Student: The target is an ArnR1-like winged helix-turn-helix domain-containing protein from Nitrososphaerota.

Target sequence: MRNRQKDEIMRDILYSAQGGAGITKIMFHAYLTHGQAKEYTQLLIKSGLLEQDLETGSLRQFRTTPKGIEYLGAVERMSDMLAIETRRAAKPDDASPLSLL

Starting minibinder sequence: SKFEEELKEELELAEKVLKRGLKAGYYDAVADFAEAIEDIVEEYKKIDKKFAEKEVEKFLERAIKLLEKMGLEKLAERVKKFRKKIRKMFKQ

Predicted complex (target, then binder):
């Protein structure tokens, strides 16, 4: 069973969307199913960390907000306090069936 | 153009998601692929319907050939069925 922490997943999504991202980019880079990608993006939008531009003109409809950038900074500061430097540089191996291969 | 590059990138990422799931034995890999393509179609047909239809059709034909080459006939038939749904979406 996968065992990734939610803050790590949210971090991956917010990093991916800083320059704009479509749902497929989020699925690929954050190792999510389509349903998970929709669920997490909706949560992040509701929290104000991510925004969705529904105007025509780009498939890269999701973008990390300034609040989302602050969240990334806060998560990084928490990780630094716990001294998890070496683990942060590597992907969580036990969080996804895809990563176990 | 910007829209053309974005569409091609999203389709390439959908293919990578499909390939990654197939390699890992993920039962719902084709379903995730299909959902991603539906999202792309819904958004991009608003922008350039003719170009999107052409590129998505070309892409789906490539995905079907890949699955057939891999001996995955049942999955290839699922994508052929899905292609019919996509053609219908472009007629809306």
């Amino acid at each position: 069973m996968r065992n990734r922490q939610k803050d790590e997943i949210m971090r991956d999504i917010l990093y991916s969307a800083q320059g704009g991202a479509g749902i497929t980019k989020i699925m690929f880079h954050a190792y999510l199913t389509h349903g998970q990608a929709k669920e997490y993006t909706q949560l992040l939008i509701k929290s104000g960390l991510l925004e969705q531009d529904l105007e025509t003109g780009s498939l890269r409809q999701f973008r990390t907000t300034p609040k989302g950038i602050e969240y990334l900074g806060a998560v990084e500061r928490m990780s630094d306090m716990l001294a998890i430097e070496t683990r942060r540089a590597a992907k969580p191996d036990d969080a996804s069936p895809l990563s176990l291969l | 153009s910007k829209f053309e590059e974005e569409l091609k990138e999203e389709l390439e990422l959908a293919e990578k998601v499909l390939k990654r799931g197939l390699k890992a034995g993920y039962y719902d890999a084709v379903a995730d692929f299909a959902e991603a393509i539906e999202d792309i179609v819904e958004e991009y047909k608003k922008i350039d319907k003719k170009f999107a239809e052409k590129e998505v059709e070309k892409f789906l034909e490539r995905a079907i050939k890949l699955l057939e080459k891999m001996g995955l006939e049942k999955l290839a038939e699922r994508v052929k069925k899905f292609r019919k749904k996509i053609r219908k979406m472009f007629k809306q």

Tutor: Every structure and outcome here is computed, and none has been confirmed by experiment.

Student: What happens with G21R, in the binder's first helix?

Tutor: It brings a large predicted loss, so the starting design stays. Glycine has no consistent contact with the target, and with arginine the binder can no longer be placed reliably. A long, charged side chain may not fit where there was none, though the contacts cannot confirm that.

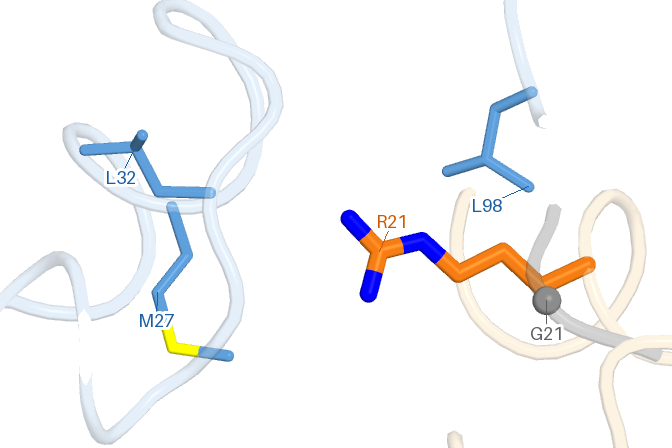
G21R overlaid on the earlier pose near target M27, L32 and L98, with the old side chain gray, the new one orange and target residues blue. These views use one predicted model apiece and draw its polar contacts as dashes; the text goes by what most predictions agree on, which may be fewer bonds.

Student: And D39A, in the second helix?

Tutor: That is a predicted loss, and the edit is dropped. Binder D39 rests against target I23 and hydrogen-bonds to target H34, while the alanine variant has no dependable pose. A methyl group cannot make that hydrogen bond, which may matter in this starting design.

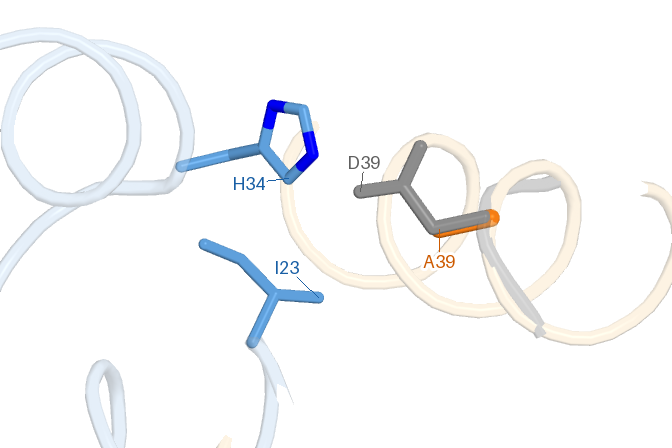
D39A overlaid on the earlier pose, beside target I23 and H34.

Student: What does E10R do in the first helix?

Tutor: A predicted loss follows, so glutamate stays. It hydrogen-bonds to target T24 and lies against target L59; with arginine, the binding arrangement becomes uncertain. The site plausibly suits a hydrogen-bond acceptor, and arginine is a longer donor of opposite charge.

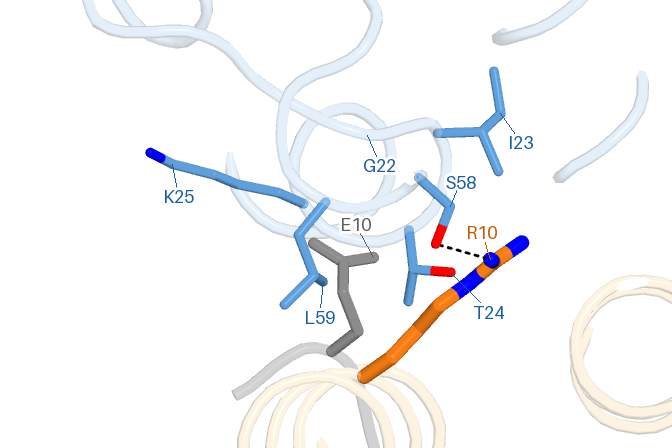
E10R with target G22, I23, T24, K25, S58 and L59.

Student: How about L7V, a turn earlier?

Tutor: The prediction is essentially unchanged, and leucine stays. Either side chain only grazes target L59. Nearby contacts shift without net benefit: binder F3 and E6 settle against that leucine as binder E43 leaves it.

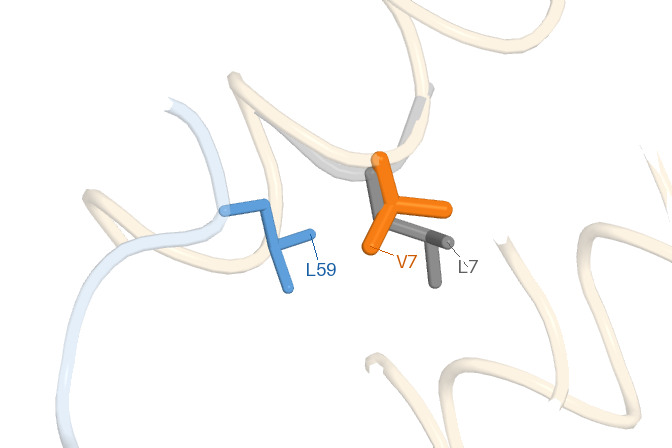
L7V beside target L59.

Student: What comes of L13N, also in the first helix?

Tutor: It gives a predicted gain and becomes the best design so far. Leucine touches target T24, K25 and F28, and asparagine keeps T24 and K25. Meanwhile, binder E10 gains contact with target G22 and hydrogen bonds involving the backbone at target I23 and T24. Better seating of E10 may explain the gain, even though the second helix loses some packing.

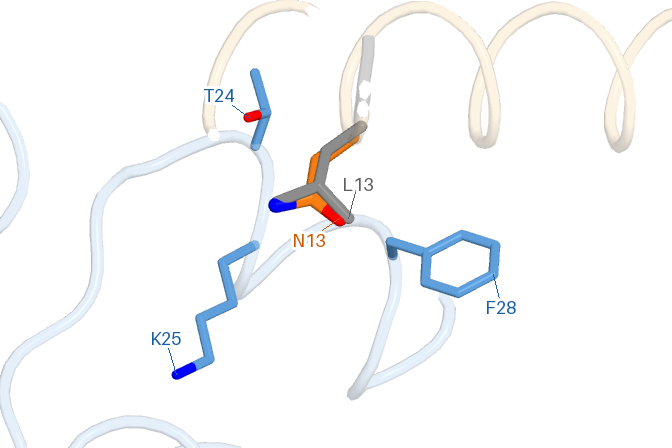
L13N with target T24, K25 and F28.

Student: With N13 carried forward, what about Y44A in the second helix?

Tutor: The predicted gain is large, making this the best design so far. Tyrosine presses against target L59, which alanine hardly reaches. Binder F3 and E6 now pack against that leucine, and binder K2 forms a salt bridge with target E55, while some contacts with target T33 and H34 go. The bulky ring may have kept the start of the first helix from closing onto this target loop.

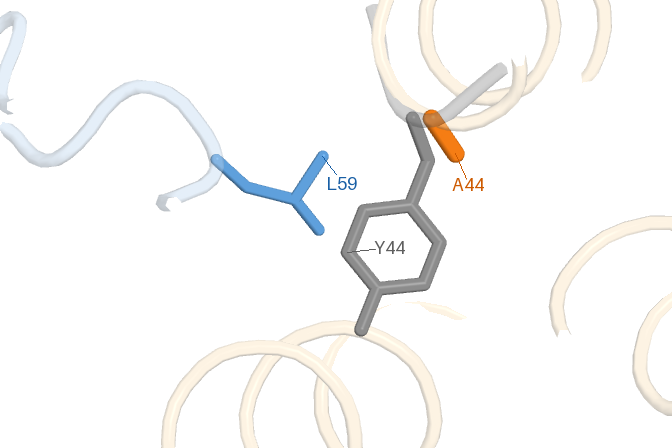
Y44A beside target L59, with the old binder overlaid on the new pose.

Student: On the design carrying L13N/Y44A, how does R20H fare?

Tutor: It comes out about level and is not kept. From the first helix, arginine hydrogen-bonds to the backbone of target M27 and F28 and lies against target F28 and Y31. The shorter histidine retains only Y31, which suggests those hydrogen bonds are dispensable here.

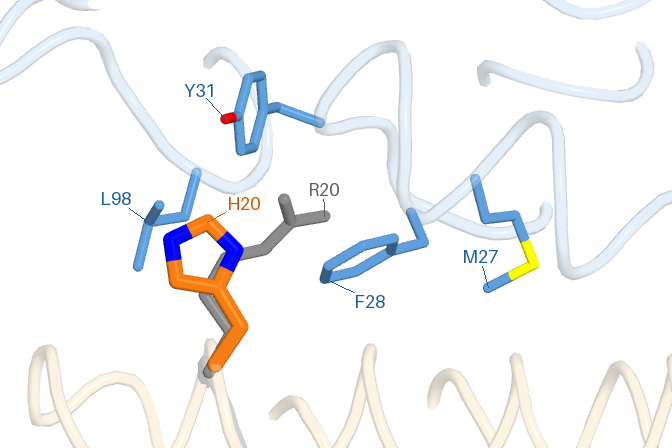
R20H with target M27, F28, Y31 and L98.

Student: And E35T, in the second helix?

Tutor: No real change is predicted, so glutamate remains. Both residues sit against target H34, a contact that apparently needs neither the length nor the charge of glutamate.

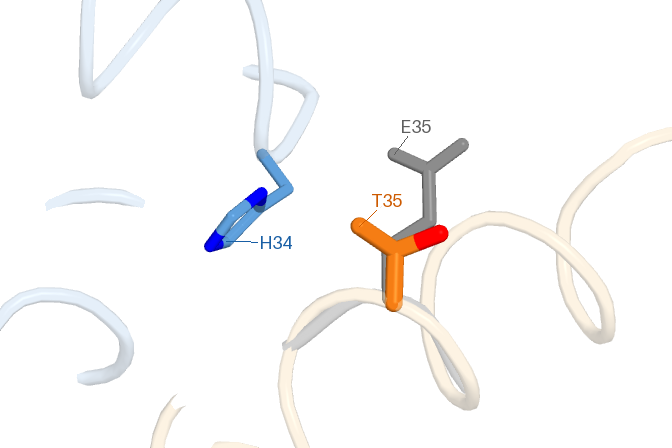
E35T beside target H34.

Student: What happens with V17R, in the first helix?

Tutor: There is neither a predicted gain nor a loss, and valine stays. Arginine preserves valine's packing against target M27 and F28, presumably through the hydrocarbon part of its side chain. It also adds a hydrogen bond to the backbone of target L32, with no evident benefit.

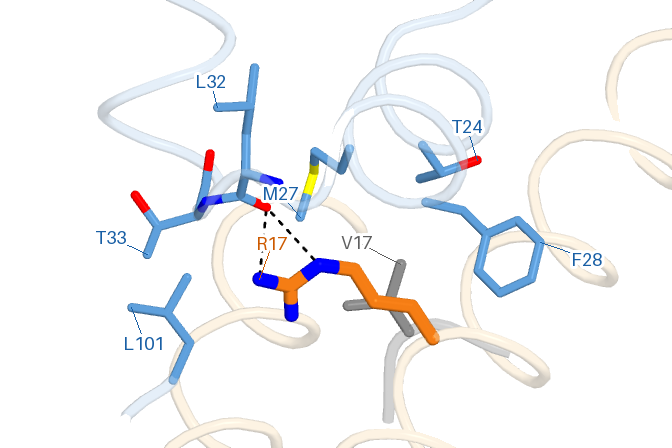
V17R with target T24, M27, F28, L32, T33 and L101.

Student: Back at binder position 39, what does D39S do?

Tutor: The prediction holds steady, and aspartate is retained. In the best design so far, it hydrogen-bonds to target H34 and forms a salt bridge with target K38, whereas serine merely brushes H34. Those interactions therefore look optional at this stage. The alanine trial came before L13N/Y44A, so the differing outcomes could reflect either the side chain or the design around it.

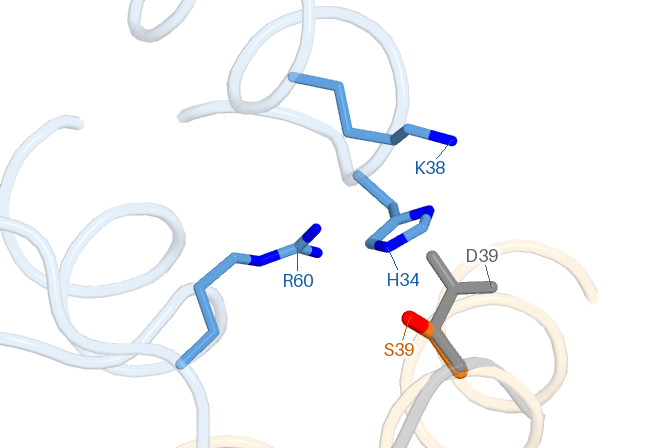
D39S with target H34, K38 and R60.

Student: What about Y26I, in the loop between those helices?

Tutor: It makes little predicted difference and is set aside. Tyrosine leans on P97 and L98 near the end of the target chain, while isoleucine finds no lasting contact. That packing seems to contribute little.

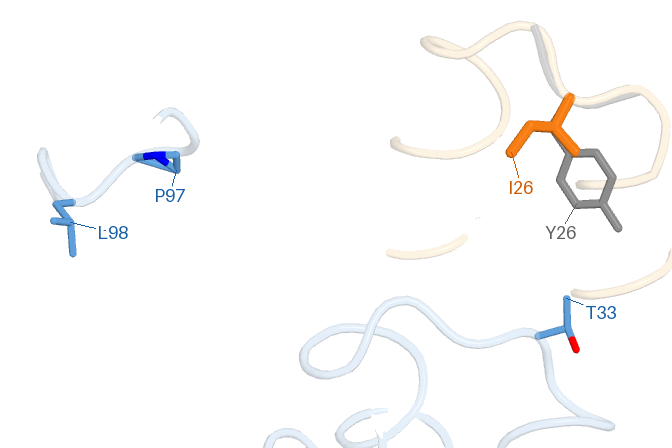
Y26I with target T33, P97 and L98.

Student: And A14E, in the first helix?

Tutor: The predicted result is much the same, so alanine stays. Both residues touch target T24. There appears to be room for glutamate, but its carboxylate gains no hydrogen bond or salt bridge with the target.

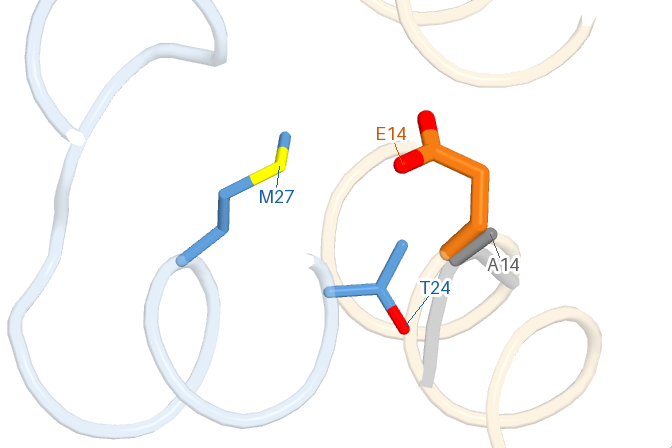
A14E near target T24 and M27.

Student: How does E35L compare with the best design so far?

Tutor: They are roughly tied in the prediction, and the edit is dropped. Leucine meets target H34 as glutamate and threonine do, so this position seems to accept charged, polar and hydrophobic side chains alike.

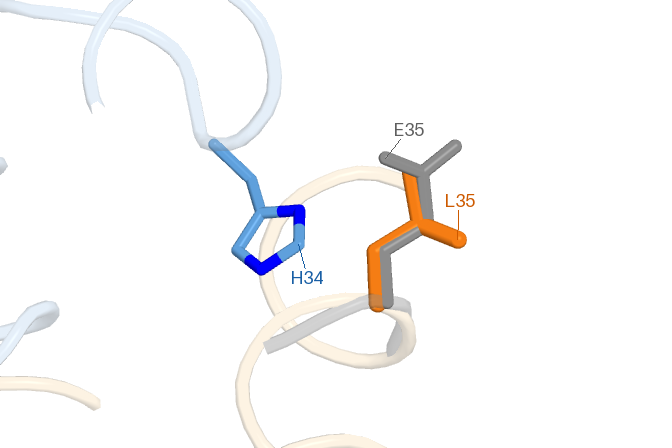
E35L beside target H34.

Student: What does N13W do?

Tutor: No clear predicted gain or loss emerges, and asparagine stays. The broad indole ring keeps target T24 and K25 and also reaches target F28 and H29, while binder E10 loses its packing against T24. Since residues as different as asparagine and tryptophan fare alike, small size alone is unlikely to explain the earlier gain over leucine.

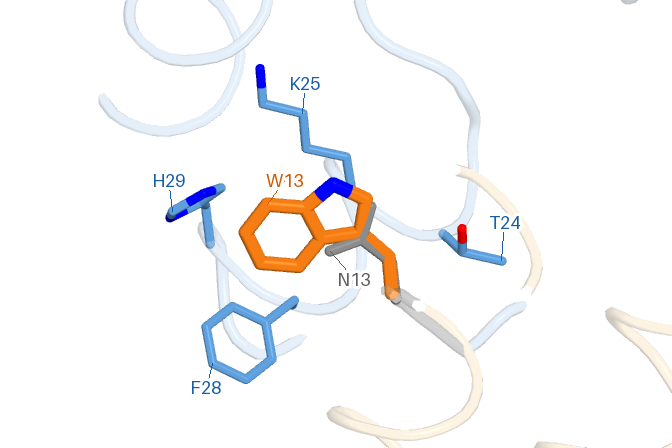
N13W with target T24, K25, F28 and H29.

Student: And K16L, a turn further along?

Tutor: The predicted effect is neutral, leaving lysine in place. Either residue lies against target F28. Lysine's methylene groups probably already offer that ring the nonpolar surface leucine would supply.

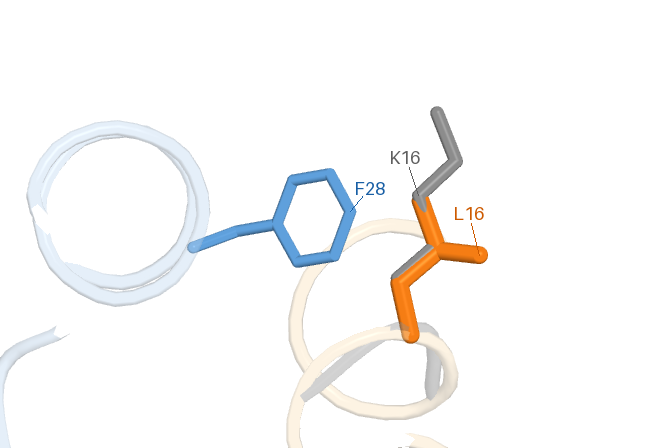
K16L beside target F28.

Student: What about E6D, near the start of the first helix?

Tutor: The prediction hardly moves, and glutamate is kept. It packs against target S58 and L59, hydrogen-bonding to S58 and to the backbone of L59. Aspartate, a carbon shorter, holds only the L59 packing, and binder K2 loses its salt bridge. A new hydrogen bond from binder E10 to the backbone of target K25 may compensate.

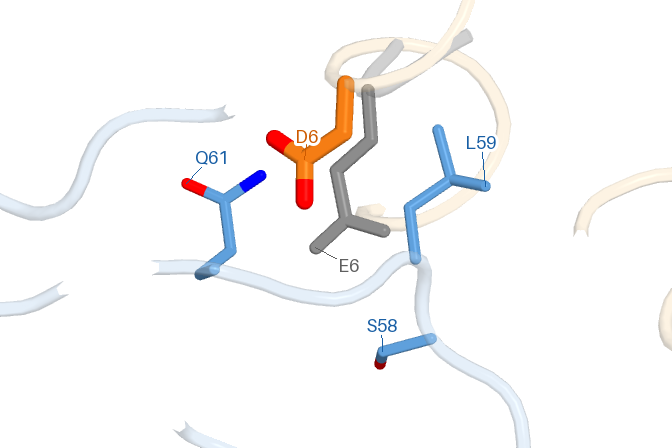
E6D with target S58, L59 and Q61.

Student: How does A44V turn out?

Tutor: It is predicted to be on a par with alanine, which stays. Both only skim target L59. That fits the idea that tyrosine's bulk was the obstacle, as valine is still much smaller.

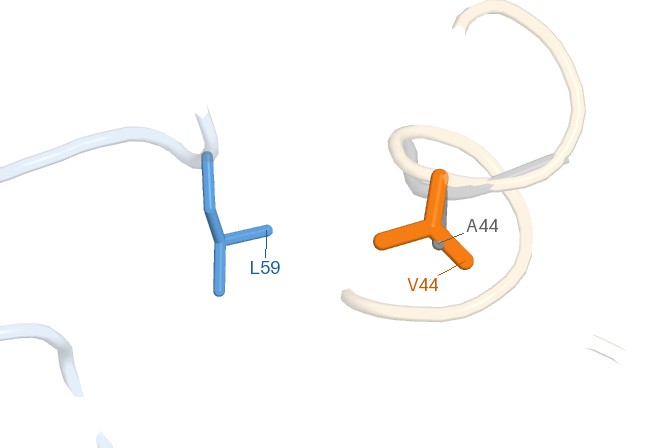
A44V beside target L59.

Student: And I47N, further along the second helix?

Tutor: No appreciable change is predicted, so isoleucine remains. It lies along target G57, S58 and L59, whereas asparagine touches just G57 and hydrogen-bonds to its backbone. The polar contact may offset the lost packing.

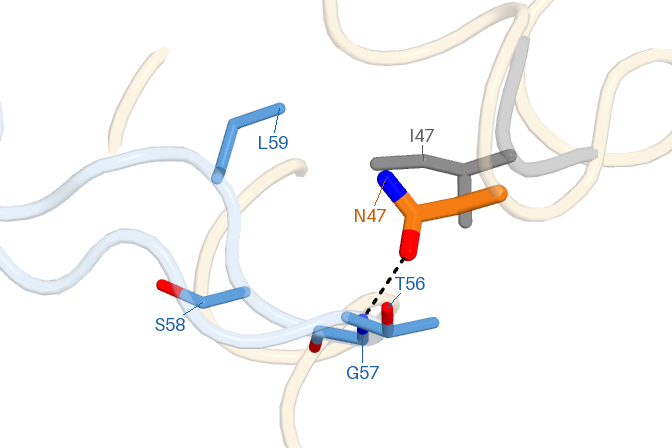
I47N with target T56, G57, S58 and L59.

Student: What happens with F33V, in the second helix?

Tutor: This edit yields a predicted gain and is kept. Neither residue has a stable contact with the target. Elsewhere, binder E6 picks up target Q61, while binder E10, A24 and I47 lose packing against target T24, L101 and L59, respectively. These contacts do not explain the gain; one possibility is that the smaller side chain changes how the binder's helices fit together.

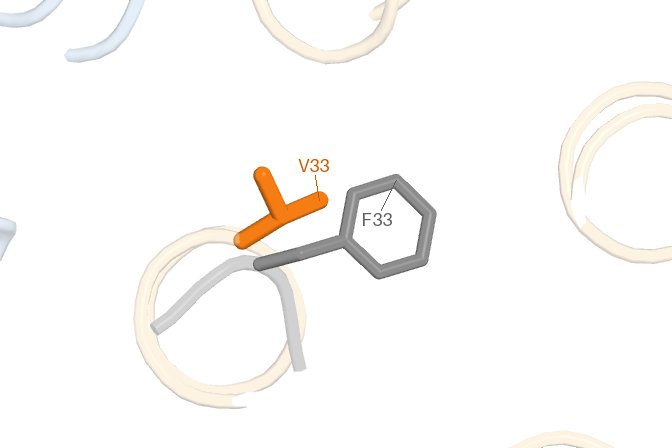
F33V, with no target residue close enough to be drawn.

Student: Which design is best overall?

Tutor: The one carrying L13N/F33V/Y44A. It shows a large predicted gain over the start, and its interface is modelled with confidence.

Final sequence: SKFEEELKEELENAEKVLKRGLKAGYYDAVADVAEAIEDIVEEAKKIDKKFAEKEVEKFLERAIKLLEKMGLEKLAERVKKFRKKIRKMFKQ

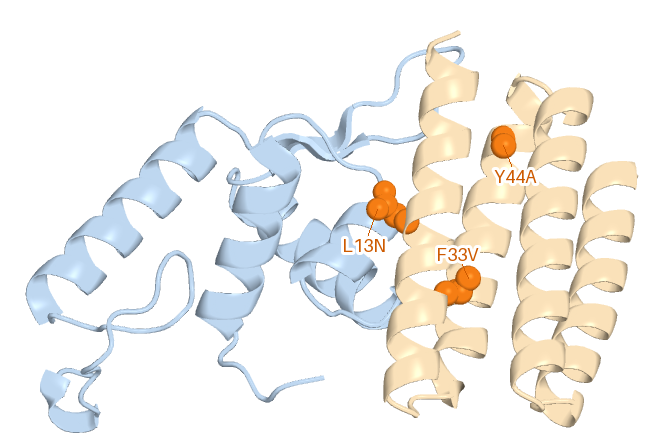
The final complex, with the target pale blue, the binder pale orange and the side chains of L13N/F33V/Y44A as orange spheres.

Student: So what does this target want from a binder?

Tutor: The predictions favor two helices sharing the interface. On the first, binder E10 hydrogen-bonds to target I23 and T24, and an acceptor such as glutamate looks well suited there. Beside it, position 13 does better with asparagine than leucine, and tryptophan matches asparagine. Binder K16, V17 and R20 cover target M27, F28 and Y31, where side chains offering some nonpolar surface seem sufficient.

Binder F3, E6 and L7 gather around target L59, with binder K2, E43 and I47 meeting the same loop. Here the predictions favor a small residue at binder position 44, either alanine or valine. The second helix also meets target H34 through binder E35, A36 and D39. Position 35 is permissive, and position 39 accepts aspartate or serine once L13N/Y44A is present. Away from the contacts, valine is favored over phenylalanine at binder position 33.

The predictions argue against arginine at binder positions 10 and 21, tyrosine at 44 and, at least in the starting design, alanine at 39. They also give little reason to add contacts for their own sake: extra packing or another hydrogen bond often leaves the outcome level, while the largest predicted gain comes from trimming a side chain that touches the target.